# Side-chain edits in a nanobody against the ribonuclease P protein

The nanobody in this study covers a mixed surface on the protein component of ribonuclease P from Gammaproteobacteria. The site takes in one face of a helix, the neighbouring strands and the loops beside them, with nonpolar side chains lying among several arginines. All structures and effects on binding described here are computed, so they are plausible estimates rather than measurements.

Target sequence: MPTGGAGFGRCRRLLNPAEYRRVFEAPCRRSRDGLTVLARPNGLDRARLGLAVSKRQLKHAVARNRIKRLARESFRHHQAELVGWDVVVSARASAEQADNSLLRAAFARLWADVAERCKRS

Starting nanobody: QWQLVESGGGLVQAGGSLRLSCTASGFPVRNYVMGWYRQTAGNEREWVAFIRGDEFDLYADSVKGRFTISRDNAKNTVYLQMNSLKPEDTAVYYCATLRYRGGRYYDYWGQGTPVTVSS

Predicted complex (target, then binder):
Amino acid sequence: MPTGGAGFGRCRRLLNPAEYRRVFEAPCRRSRDGLTVLARPNGLDRARLGLAVSKRQLKHAVARNRIKRLARESFRHHQAELVGWDVVVSARASAEQADNSLLRAAFARLWADVAERCKRS
Amino acid sequence: QWQLVESGGGLVQAGGSLRLSCTASGFPVRNYVMGWYRQTAGNEREWVAFIRGDEFDLYADSVKGRFTISRDNAKNTVYLQMNSLKPEDTAVYYCATLRYRGGRYYDYWGQGTPVTVSS
């Protein structure tokens, strides 16, 4: 077998609007600590991440970039459990108040919820 | 019965601003993914922005930072605030959504509102 996680170590992003629209249309929705994840099965051998952090919720760019950075970092570490899922992340204003440790724990639980609670349709 | 009506288009100088409106009837905008698209002559429609609920909005790279999608649930209306307009933004702008019915998704489009940005 190939060594390492070459197939799992590559973070994939939703790139085009059709990919985002598909998730938005019929998602499994999970929320925790001001974070929201929308998830939809993708039929692929990998997980993909989309970021749609709203300026309407988080008005300061620094706050939005912090959420995006934490989401990317957490997704990279947990993507093996998310194989077969497209996930889109956003946040409400209340997430701005949480420290990084809380948000990392919240993301980890959200990914697990997707893997365990959002199975197939 | 579902209907989308765009308004607010017009002629504006480069660097200017316009706000487009899309008023929906037959369904509440808060429950659906609402989008803006635009089309120039001889080209396919190009996606501009999506809004879903209070937490999700997304923009095409070409308009990011200049355009803002929003909604007013009481007026059942979705907006596209367009700032720092460029001649390349000249297009007919369409509002759109999807309806799930009978196991299938159907696209609904407005009639479009023309925007011209002069240099």

Residues are numbered sequentially along each chain, not by an antibody convention. Each round makes one edit to the running best, which is initially the starting nanobody.

## Round 1: V to F at position 29

V29, in the binder's CDR1 loop, has no lasting contact with the target. With phenylalanine in its place, predicted binding is essentially unchanged, and valine stays. The larger side chain also finds no steady partner, which probably explains the indifference.

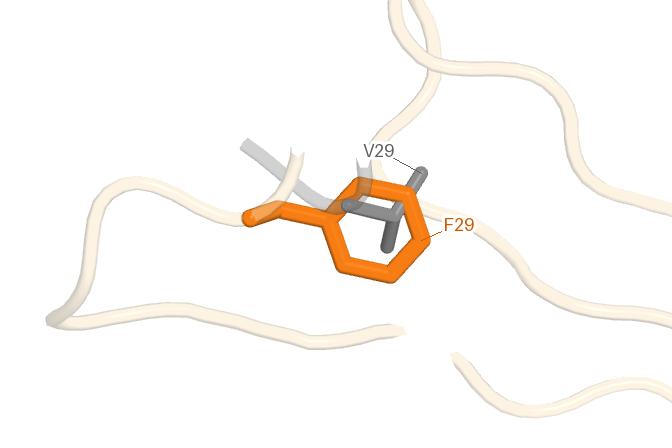
V to F at position 29, with the old side chain gray and the new one orange; target residues, blue in other close-ups, are too distant to appear. Each close-up shows one of several predicted models, with close polar atoms joined by dashes; only those that persist from model to model count as bonds in the text.

## Round 2: D to E at position 54

In CDR2, D54 forms backbone hydrogen bonds with the target's R56 and Q57. The glutamate variant ranks about the same and is not kept. It preserves both the bonds and the negative charge, so the extra length seems to matter little.

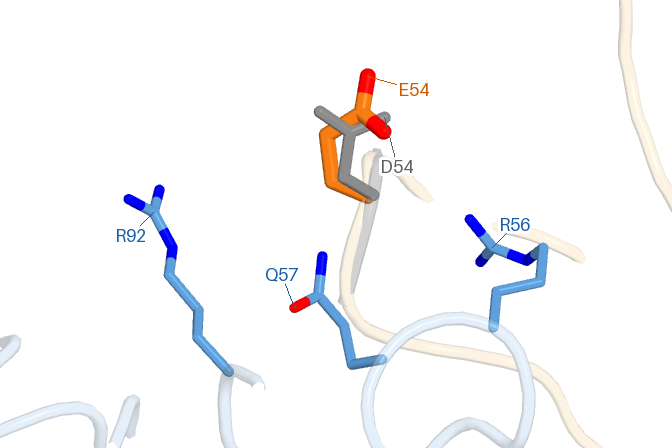
D to E at position 54, with target residues R56, Q57 and R92.

## Round 3: E to L at position 55

E55 of CDR2 forms salt bridges with target R29 and R92, a hydrogen bond with T36 and a backbone hydrogen bond with S90. Leucine comes out far behind in the prediction, so glutamate remains. The variant cannot be placed reliably on the target, plausibly because a nonpolar side chain offers the arginines no countercharge.

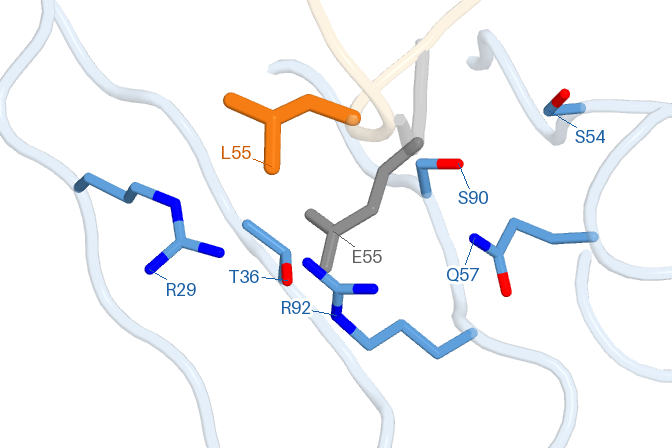
E to L at position 55, laid onto the earlier design's pose, with target R29, T36, S90 and R92.

## Round 4: F to M at position 56

The ring of F56, in CDR2, rests on a largely nonpolar target patch made of F24, T36, L38, A52, V88, V89 and S90. Methionine ranks worse and is set aside. It reaches much of the patch but loses T36 and V89, suggesting that a flexible chain fills this space less well than a broad ring.

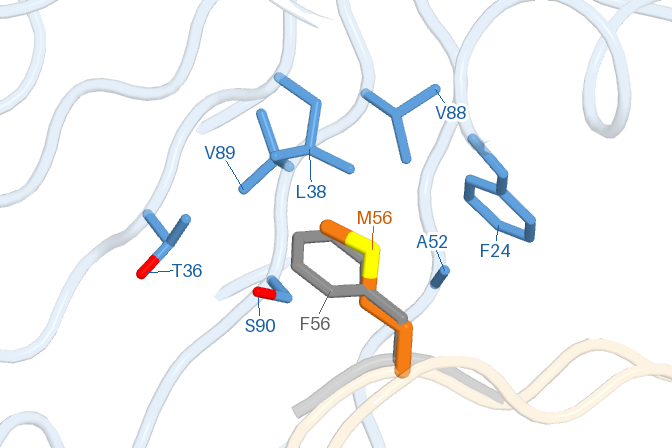
F to M at position 56, among target residues including F24, T36, L38 and V89.

## Round 5: R to F at position 52

R52 of CDR2 lies against target F24, P27 and L38 and hydrogen-bonds to the F24 backbone, with its charge near that of target R29. Predicted binding is improved by phenylalanine, and this variant becomes the running best.

The ring keeps the nonpolar contacts while giving up both the hydrogen bond and the positive charge. Nearby, binder D54 gains a salt bridge with target R92, and binder F56 a backbone hydrogen bond with target R56. A neutral ring probably suits this surface and lets the loop settle more closely.

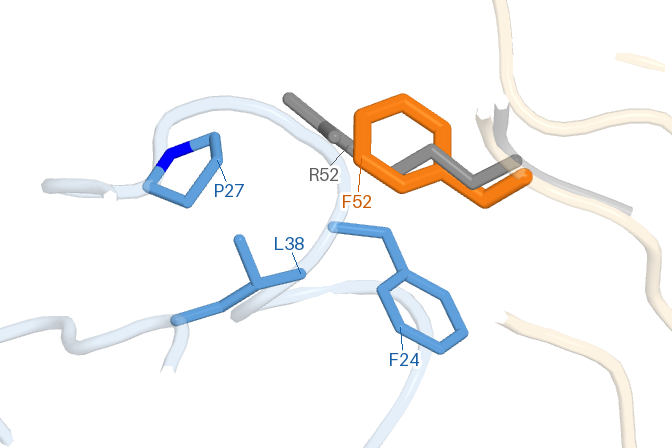
R to F at position 52, beside target F24, P27 and L38.

## Round 6: F to L at position 56

Binder F56 now combines its packing around target F24, L38 and V88 with the backbone bond to R56. The leucine variant ranks far worse and is dropped. No dependable bound arrangement emerges for it. Together with the methionine result, this suggests that the patch needs the size and flat shape of a ring as well as nonpolar character.

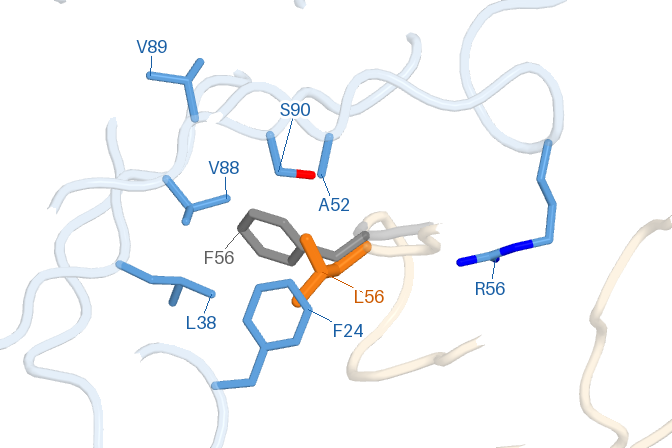
F to L at position 56, with target residues including F24, L38, R56 and V88.

## Round 7: Y to R at position 100

Y100 sits in the binder's CDR3 without a stable partner on the target. Arginine comes out ahead in the prediction and is carried forward. It makes no steady contact either, so the contacts do not explain the gain.

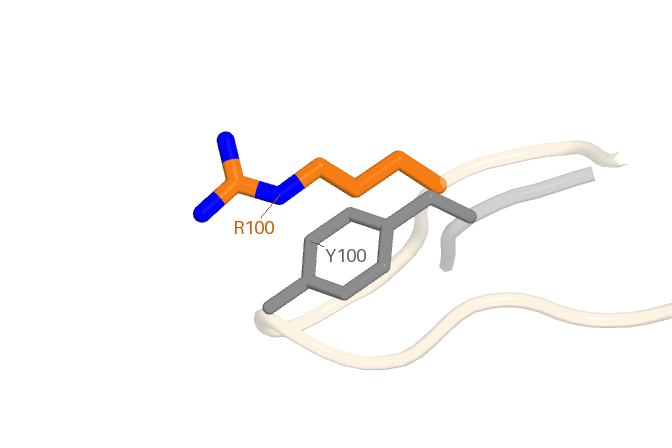
Y to R at position 100, with no target residue near enough to be drawn.

## Round 8: D to Y at position 107

D107 of CDR3 forms a salt bridge with R21 on the target's helix. With tyrosine, predicted binding is greatly reduced, and aspartate is retained. The variant's position on the target is uncertain. Loss of the charge pair is the likely cause, although the added bulk may contribute.

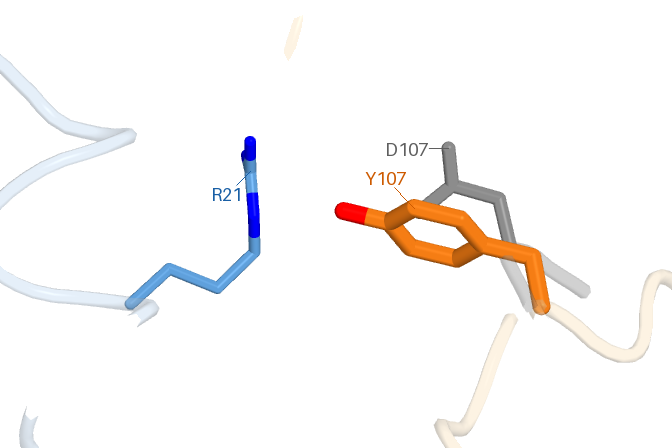
D to Y at position 107, next to target R21.

## Round 9: F to Y at position 52

The binder's F52 covers target F24, P27 and L38. Tyrosine ranks better and joins the running best. It touches the same residues, and no hydrogen bond appears for its hydroxyl group. A polar tip may suit the edge of the patch, but the contacts leave the reason open.

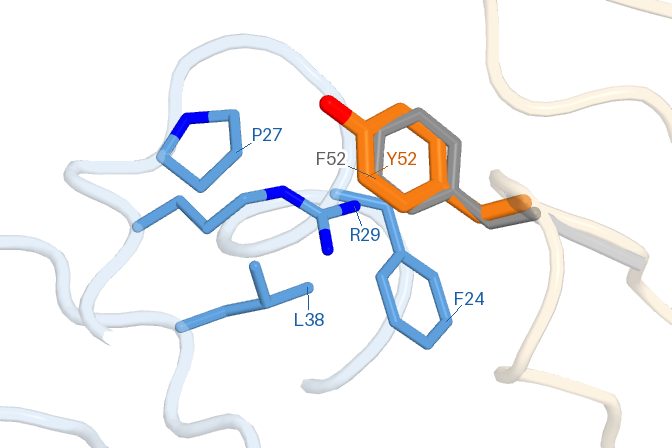
F to Y at position 52, with target F24, P27, R29 and L38.

## Round 10: D to W at position 54

Binder D54 now pairs with target R92 as well as making backbone bonds with R56 and Q57. Tryptophan comes out behind in the prediction, leaving the running best as it is.

The backbone bonds survive, and the indole leans on R92 in place of the salt bridge. A like-charge approach between binder R71 and target R56 also disappears. Apparently neither change makes up for the missing acid.

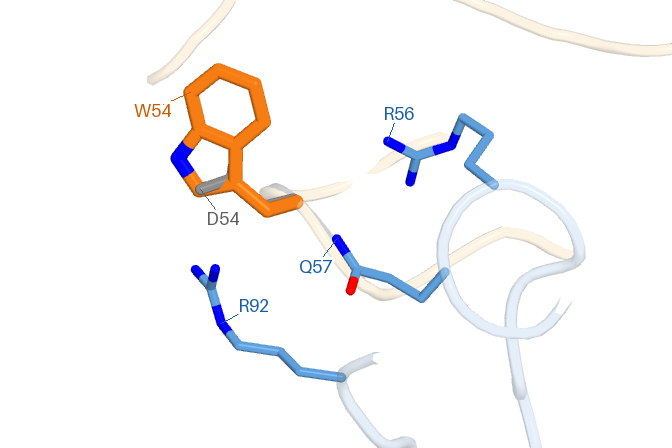
D to W at position 54, beside target R56, Q57 and R92.

## Round 11: L to K at position 98

L98 of CDR3 lies against R21 and E25 of the target's helix. Lysine improves predicted binding, and the edit is kept.

Its long chain preserves that packing and adds a salt bridge with E25, which seems to outweigh its nearness to the positive R21. Elsewhere, binder Y105 gains a hydrogen bond with target R40, while binder F56 and L58 lose touch with target A52.

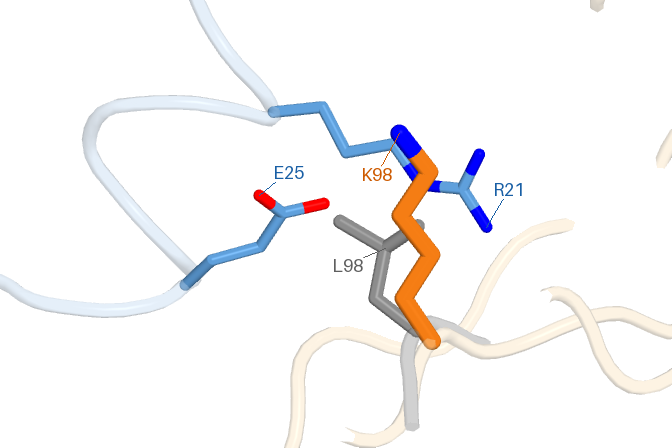
L to K at position 98, with target R21 and E25.

## Round 12: Y to R at position 52

Binder Y52 rests on target F24, P27 and L38, and this edit restores the starting residue. The variant ranks far worse, so tyrosine stays.

Arginine touches the same residues and recovers its hydrogen bond to the F24 backbone. However, binder I51 and G53 lose their contacts with target R56, and binder D54 its salt bridge with R92. As in round 5, position 52 appears to influence how the rest of CDR2 sits.

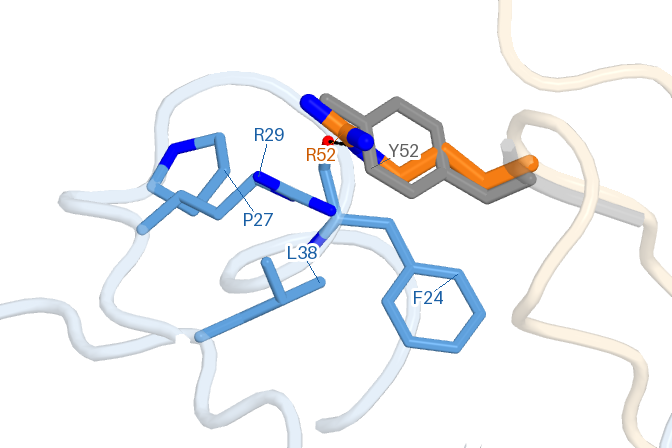
Y to R at position 52, near target F24, P27, R29 and L38.

## Round 13: Y to R at position 105

Y105 of CDR3 touches target E25 and hydrogen-bonds to R40. Predicted binding is about the same with arginine, which is not adopted. The new side chain forms a salt bridge with E25 but brings positive charge near R40, and these effects may cancel. Binder F56 also regains contact with target A52.

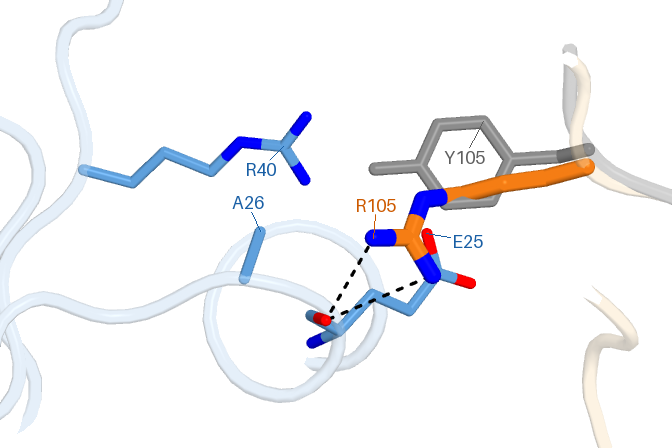
Y to R at position 105, with target E25, A26 and R40.

## Round 14: Y to I at position 52

In the running best, the ring of Y52 spans target F24, P27 and L38. Isoleucine falls far behind in the prediction and is discarded.

It reaches F24 and L38 but misses P27. Contacts along the target's helix rearrange, and binder I51 and G53 again part from target R56. A short, branched side chain seems unable to support the loop as a ring does, even though it is uncharged.

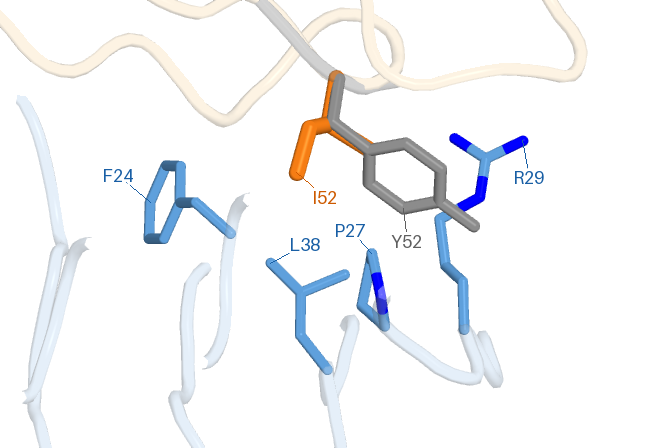
Y to I at position 52, with the old binder laid onto the new pose beside target F24, P27, R29 and L38.

## Round 15: I to Q at position 51

I51 of CDR2 lies against target R56. Glutamine sharply reduces predicted binding, and isoleucine remains.

The new side chain only grazes R56, binder F56 loses its backbone bond to that residue, and other contacts shift across the interface. Isoleucine probably provides a nonpolar support for the arginine and helps hold CDR2 in shape.

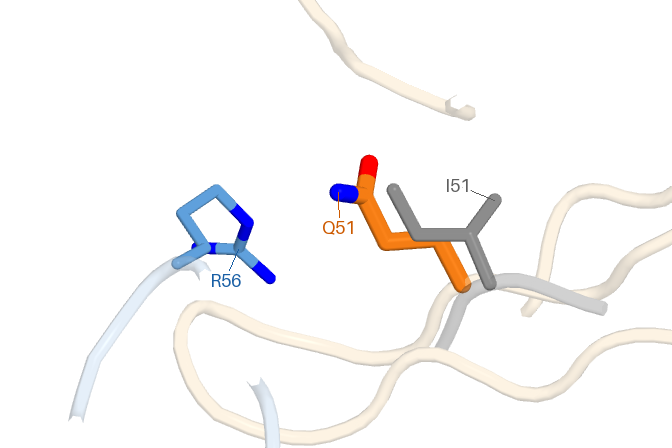
I to Q at position 51, next to target R56.

## Round 16: E to Y at position 55

Binder E55 bridges target R29 and R92 while also contacting T36, Q57 and S90. The tyrosine variant ranks far worse and is not carried forward. Like the leucine variant, it yields no trustworthy placement on the target. Tyrosine can form hydrogen bonds but lacks a negative charge, which points to the carboxylate as the important feature.

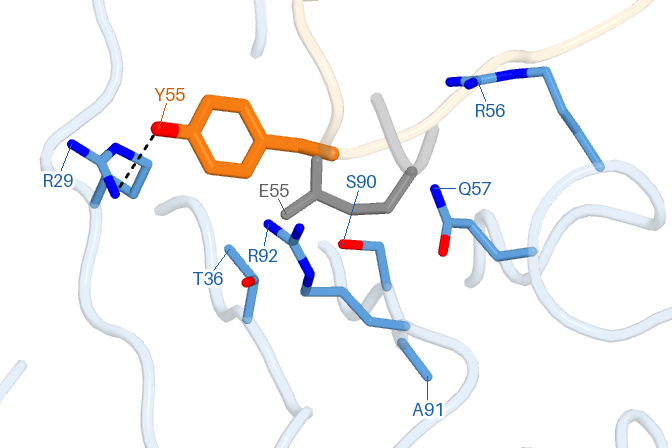
E to Y at position 55, among target residues including R29, T36, S90 and R92.

## The resulting design

The best design overall is the one from round 11, which ranks far better than the start. It carries R to Y at position 52, L to K at position 98 and Y to R at position 100, and its interface is predicted with confidence.

Final nanobody: QWQLVESGGGLVQAGGSLRLSCTASGFPVRNYVMGWYRQTAGNEREWVAFIYGDEFDLYADSVKGRFTISRDNAKNTVYLQMNSLKPEDTAVYYCATKRRRGGRYYDYWGQGTPVTVSS

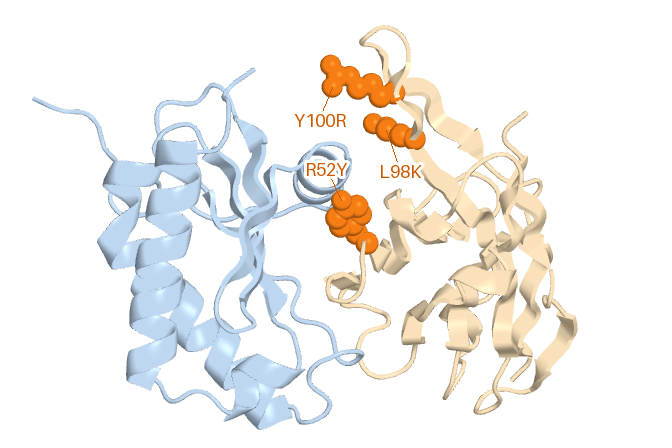
The final complex, with the target pale blue, the binder pale orange and the side chains that differ from the start as orange spheres.

## What this target wants from a binder

The predictions favor an interface built around CDR2, with aromatic rings on the nonpolar surface near target F24 and L38. Among the residues tried, binder position 56 prefers phenylalanine, and position 52 prefers tyrosine, then phenylalanine. Isoleucine at binder position 51 suits the contact with target R56.

Around this core, they favor complementary charges. Binder E55 pairs with target R29 and R92, binder D54 with R92, binder D107 with R21, and binder K98 with E25. Binder position 105 accepts tyrosine or arginine. Away from the contacts, position 29 accepts valine or phenylalanine, and arginine is preferred at 100 for reasons that remain unclear.

The predictions argue against neutral replacements for the binder's acids at 54, 55 and 107, nonaromatic side chains at 52 and 56, and glutamine at 51. An edit in CDR2 is best judged by the whole loop, since a side chain can keep its own contacts while its neighbours lose theirs.